Biochemist: The target is the cytotoxic translational repressor of a toxin-antitoxin stability system from Methanospirillum.

Target sequence: MKVEVEIKACNFVKELPIKGRRIILKQLRRLEEPFLVSEIEKIGHDVYRLHIGRTYTVFFMIYPEGDLVRVTDILPIKTAHKRYNRFA

Starting minibinder: PSPKFRSLARAIERAAVAGVANGGRFAIPLPEILMIAAMTPREKRESIAFLRRLLARYEAAVREYERRGDTRSEAYLTTRNKARSTAAFIDLAQ

Predicted structure:
């Protein structure tokens, strides 16, 4: 599937040290085949998350008919708990 | 222009058009993000110089739309998104 990253998530990635950036980008490539990634958690209708180690969480939507994964946010895990509760 | 610059320009245009359809939110395709991340420092400087020239063109067009009071048309919104997308690509390359 095609993967696109919203600007807010891009801004998070660009502010990381290069090691953290490389780790996240490698994990985002796995979302090209999201149904092969067993660690993905469904958290709402069409809304999913992927934890990267104990450090980051990636939020994304899957649009199967459009062959598209859209990454909407990337946050530190501590921040993701606050945001998730606000959306839930 | 080089193949990298053409790829960047196409990605900017696609993101701008998609952003209009998605209520003004736009996204950068992962292949272009990965390409920027793999650039050498020289390639980044050259790409930033190209993107800054492109951004200046889009910003001038946005100012002309706004001067005319045209701030609601699809053409304005697309051009504004091209400027925003170009700025985001510059930020990624830095």

Structural biologist: All structures and outcomes here are computed predictions, with no binding measurements behind them.

Biochemist: What does A27N do to the binder in the first trial?

Structural biologist: It is predicted to be harmful. A27, on the binder's strand, lies against target E4, V5 and E6. Asparagine adds a hydrogen bond to E4 and touches R70, but binder R25 and F26 lose their backbone hydrogen bonds, and A88 leaves target I7. The larger side chain may displace the neighboring loop.

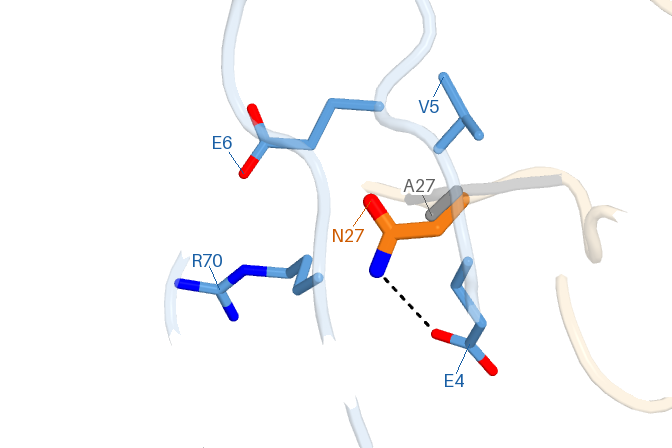
A27N beside target E4, V5, E6 and R70, with the old side chain gray, the new one orange and target residues blue. These views use one predicted model apiece and draw its polar contacts as dashes; the text goes by what most predictions agree on, which may be fewer bonds.

Biochemist: What about L30F+I33T+L34F+L92E?

Structural biologist: Computed binding goes down sharply. The original L30, I33 and L34, on the binder's second helix, cover target V3, V5, L25, L28 and R29, while L92 grazes C10 and K14. The variant cannot be placed reliably. Disrupted nonpolar packing is plausible, but no single substitution can be blamed.

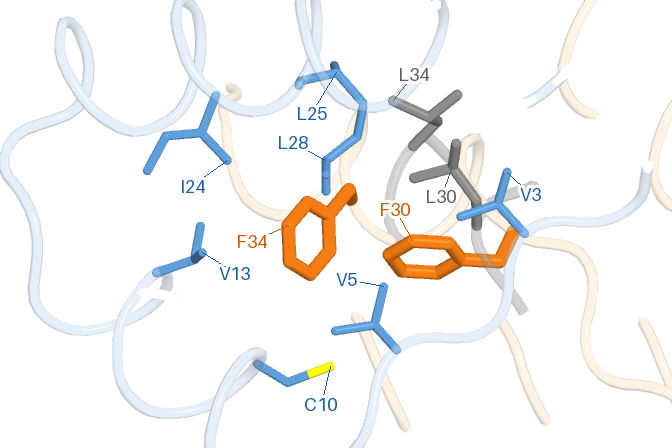
L30F and L34F near target V3, V5, L25 and L28.

Biochemist: And R25P, in the binder's loop?

Structural biologist: It is predicted to be harmless. Proline trades a salt bridge with target E6 for packing and keeps the backbone hydrogen bond to R70. Removing a positive charge near R70 may offset the loss.

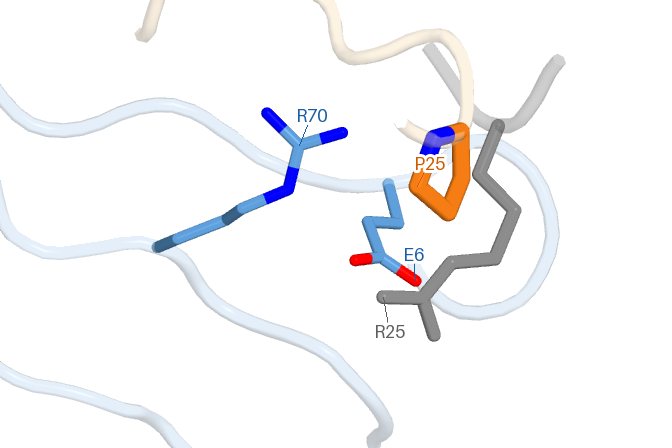
R25P with target E6 and R70.

Biochemist: Next door, F26S?

Structural biologist: Computed binding hardly moves. Serine, like phenylalanine, touches target I7 and hydrogen-bonds to it backbone to backbone, so the ring seems to offer little net benefit.

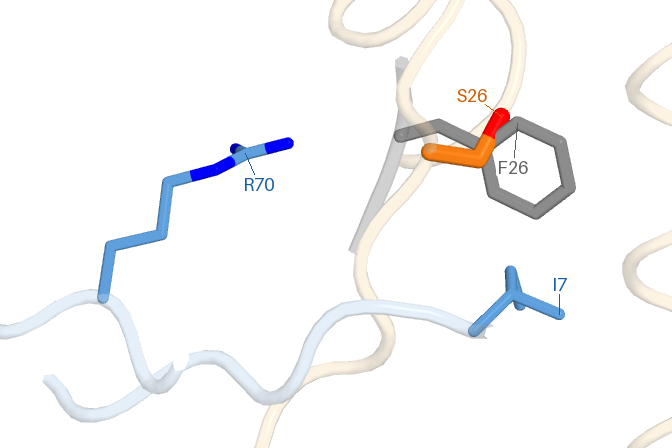
F26S with target I7 and R70.

Biochemist: How does R14W fare, in the binder's first helix?

Structural biologist: The modelled interaction stays about the same. Arginine has no persistent target contact, and tryptophan only brushes E4. Binder N22 also meets target R70, to no evident advantage.

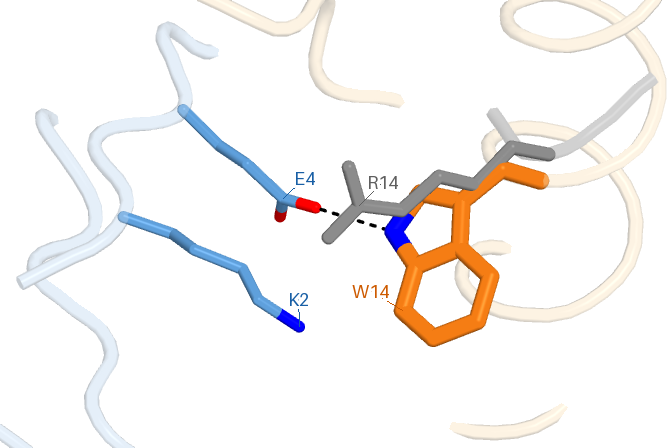
R14W near target K2 and E4.

Biochemist: What happens with L30V?

Structural biologist: The modelled interaction gets weaker. Valine keeps the backbone bond to target V3 and still touches V3, L28 and R29, so the contacts alone don't explain it. Its shorter, beta-branched side chain may fill the space less well or suit the helix poorly.

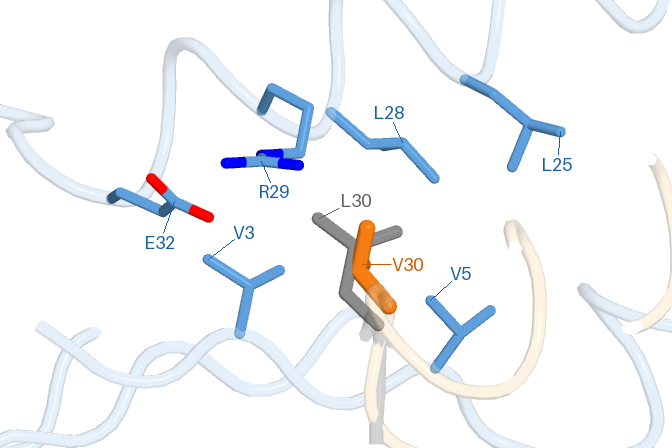
L30V among target V3, L25, L28 and R29.

Biochemist: And L30Y?

Structural biologist: That is predicted to be harmless. Tyrosine keeps leucine's contacts and adds packing and a hydrogen bond to the backbone at target L25, while binder L34 loses target R29. There appears to be room for a ring.

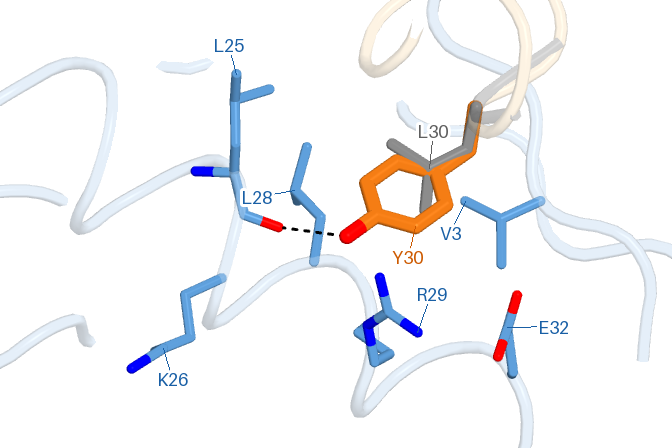
L30Y among target V3, L25, L28 and R29.

Biochemist: What does F26L do?

Structural biologist: Computed binding goes up greatly, and this variant replaces the start as the template, the design that substitutions are made on. Leucine has the same backbone bond and packing with target I7 as phenylalanine, leaving the gain unexplained by contacts. Perhaps a medium aliphatic side chain fits better than either a ring or a small serine.

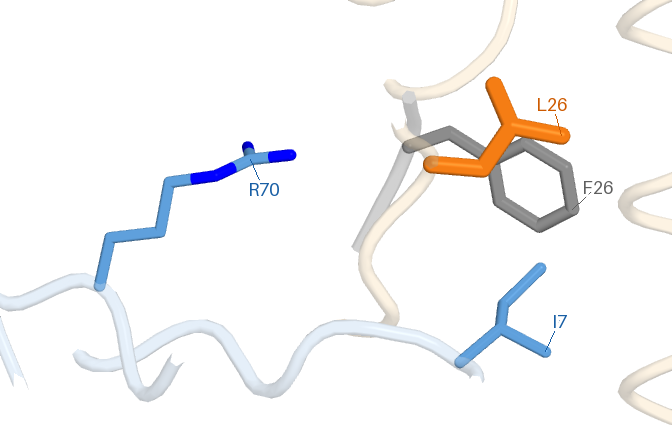
F26L with target I7 and R70.

Biochemist: On that template, R25P+L26H+L34R+L92V?

Structural biologist: The modelled interaction gets much weaker. Binder position 25 loses target E6 and R70, and histidine keeps the backbone bond to I7 without the packing. R34 trades packing on target L25 for a bond to its backbone and brings positive charge near R29. New contacts from binder V92 and D91 to target C10, N11 and K14 don't compensate, and the causes can't be separated.

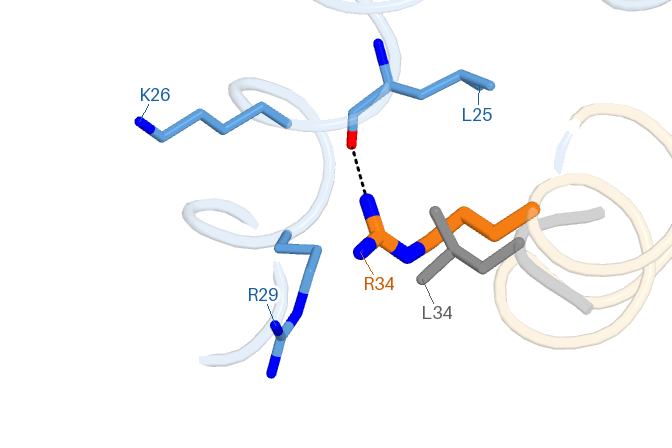
L34R near target L25, K26 and R29.

Biochemist: And L26W+P29R+L30R+P31V?

Structural biologist: Together they are predicted to be very harmful, and the binder sits differently. Position 26 loses target I7, position 29 loses its light contacts, and V31 only skims the target. R30 leaves leucine's site at target V3, L28 and R29 for V5, E6, I7 and C10. A charge may be unwelcome in the old site, though this trial doesn't isolate that.

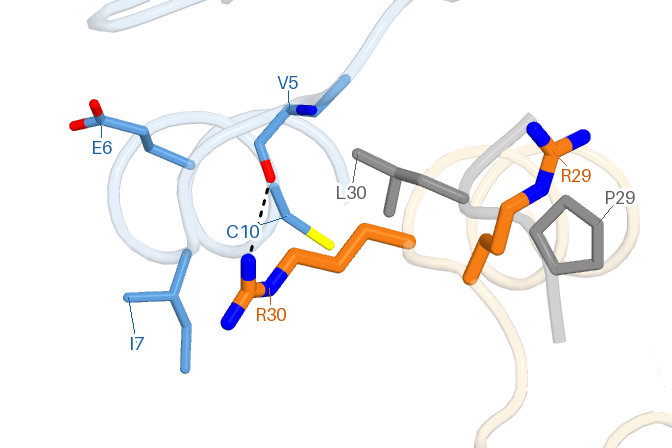
L30R and P29R with target V5, E6, I7 and C10, the old binder laid onto the new pose.

Biochemist: What about L26Q alone?

Structural biologist: Computed binding goes down. Glutamine loses the backbone bond to target I7 and only grazes E6, I7 and R70. Leucine's nonpolar packing may help hold the loop's backbone in place.

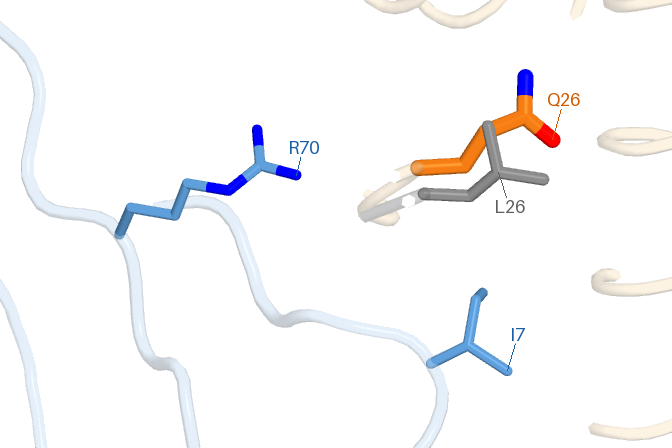
L26Q with target I7 and R70.

Biochemist: In the binder's fourth helix, D91W?

Structural biologist: It is predicted to be harmful. Aspartate rests against target K14. Tryptophan adds packing on N11 and a backbone hydrogen bond to K14, but binder A88 loses target I7. The bulky ring may shift the helix.

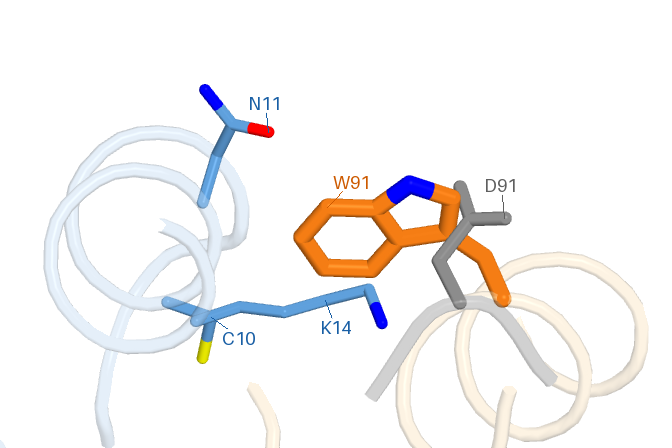
D91W near target C10, N11 and K14.

Biochemist: And L26W by itself?

Structural biologist: The modelled interaction gets far weaker. Tryptophan still touches target I7, but the backbone bond disappears, as does binder A88's contact with I7. As with phenylalanine, aromatic bulk seems to fit less well than leucine.

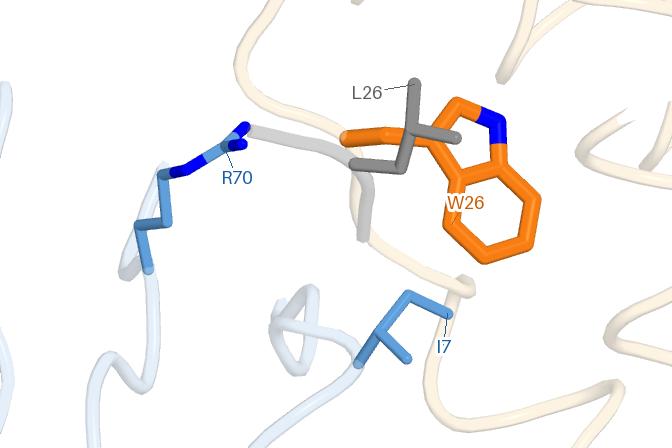
L26W with target I7 and R70.

Biochemist: What does A15Q do?

Structural biologist: It is predicted to be helpful and joins the template. Alanine, in the first helix, makes no lasting target contact, whereas glutamine hydrogen-bonds to target E4. Its length probably lets the amide reach that carboxylate without crowding the binder's strand.

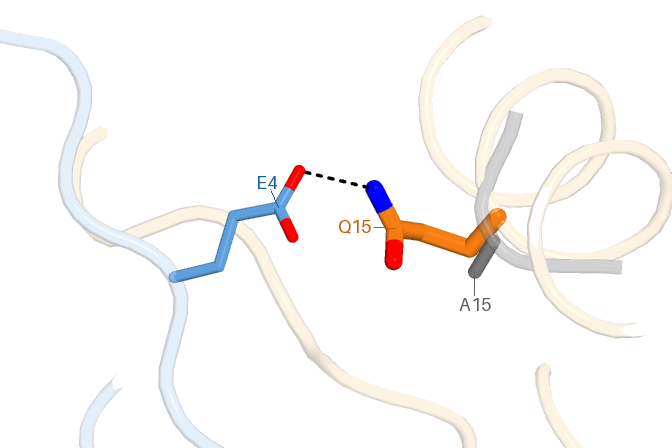
A15Q with target E4.

Biochemist: How about S47T+T78I+S85L+D91N?

Structural biologist: Computed binding goes up, and all four are carried forward. Binder positions 47 and 78 have no steady target contact before or after. L85 now brushes target I7, N91 swaps a light touch on K14 for a hydrogen bond to N11, and binder Q94 gains a backbone bond to K14. This trial alone can't assign the credit.

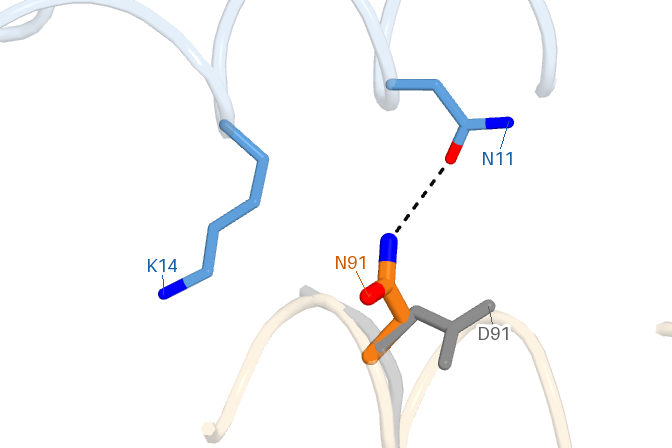
D91N with target N11 and K14.

Biochemist: And D70E?

Structural biologist: Computed binding is essentially unchanged. Both acids sit in a binder loop without engaging the target, and the template keeps D70.

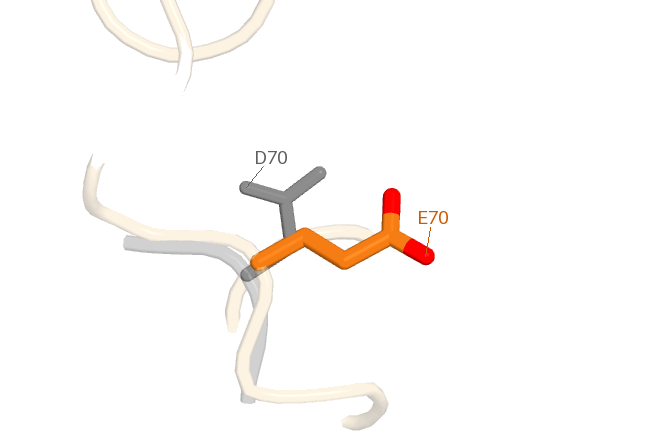
D70E, with no target residue close enough to draw.

Biochemist: What comes of R14G+L26F+L85S+N91D?

Structural biologist: The modelled interaction gets much weaker. F26 loses the backbone bond to target I7, and S85 no longer reaches I7. D91 exchanges target N11 for a backbone bond to K14, which binder Q94 loses, while position 14 stays out of contact. The binder's strand gains some packing, but its K44 nears the like-charged target R21. The earlier F26L result makes phenylalanine a suspect, without proving it responsible.

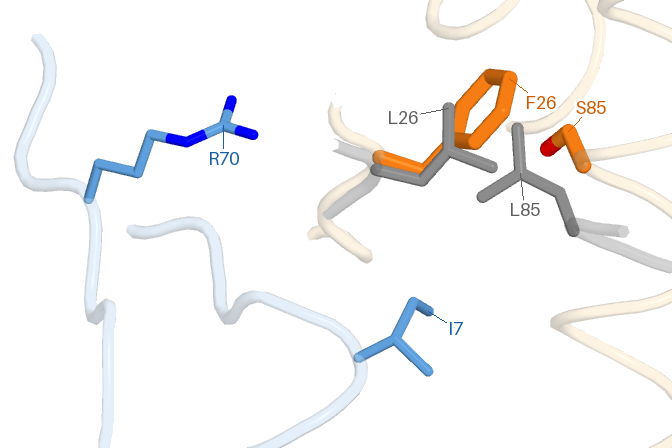
L26F and L85S with target I7 and R70.

Biochemist: And N91D on its own?

Structural biologist: It is predicted to be harmless, though the template keeps N91. Aspartate lies against target K14, and both the bond to N11 and binder Q94's bond to K14 vanish. Those bonds seem to matter little, suggesting that the gain from S47T+T78I+S85L+D91N owes more to the other substitutions.

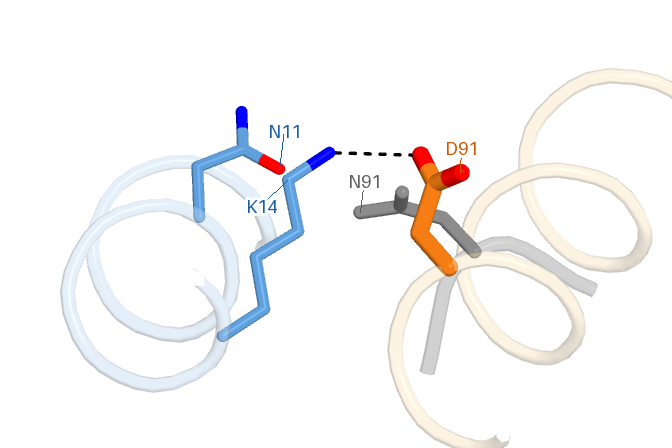
N91D with target N11 and K14.

Biochemist: What does I33K do?

Structural biologist: Computed binding goes down steeply. Isoleucine sits against target V5, whereas lysine moves to C10 and L25. Placing a charge among nonpolar residues probably costs more than is regained by new contacts from binder R25 to target E6 and binder N91 to target K14.

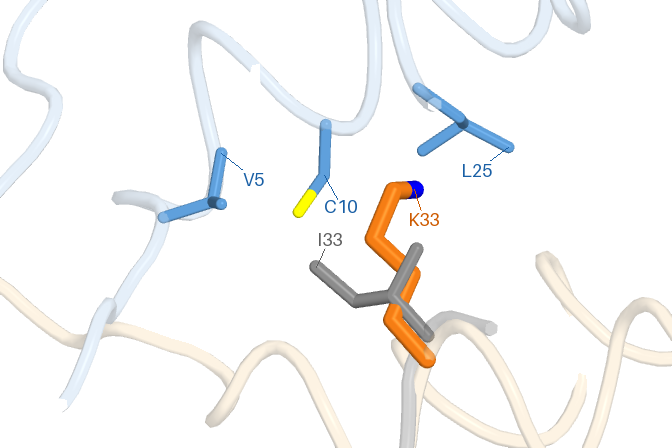
I33K among target V5, C10 and L25.

Biochemist: Which design comes out best overall?

Structural biologist: The one carrying A15Q+F26L+S47T+T78I+S85L+D91N. It is predicted to bind far better than the start, and its interface is modelled with confidence.

Final sequence: PSPKFRSLARAIERQAVAGVANGGRLAIPLPEILMIAAMTPREKRETIAFLRRLLARYEAAVREYERRGDTRSEAYLITRNKARLTAAFINLAQ

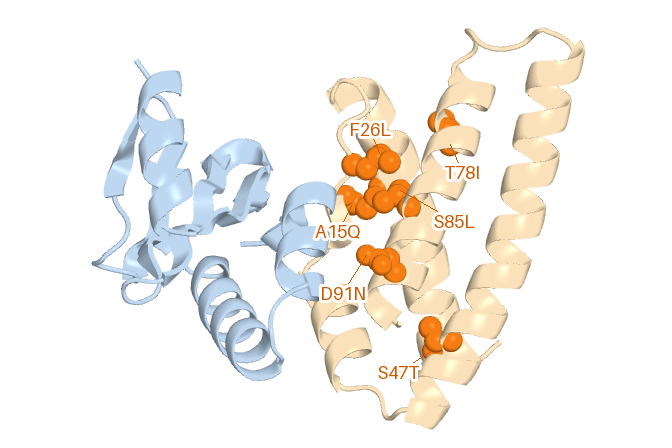
The final complex, with the target pale blue, the binder pale orange and side chains that differ from the start as orange spheres.

Biochemist: So what does this target want from a binder?

Structural biologist: The predictions favor backbone pairing from binder positions 26, 28 and 30 to target I7, V5 and V3, surrounded by nonpolar packing. On the binder, leucine is the best residue tried at 26, alanine beats asparagine at 27, and leucine or tyrosine suits 30. I28, I33 and L34 cover target C10, V5, L25 and R29. Glutamine at 15 adds a useful hydrogen bond to target E4, and the best design keeps binder A88 against target I7. Binder position 25 tolerates proline in the starting design, and 91 accepts asparagine or aspartate.

The predictions argue against aromatic or polar replacements for binder L26, valine at 30, lysine at 33 and tryptophan at 91. They favor keeping the backbone pairing and nonpolar fit over adding contacts at their expense.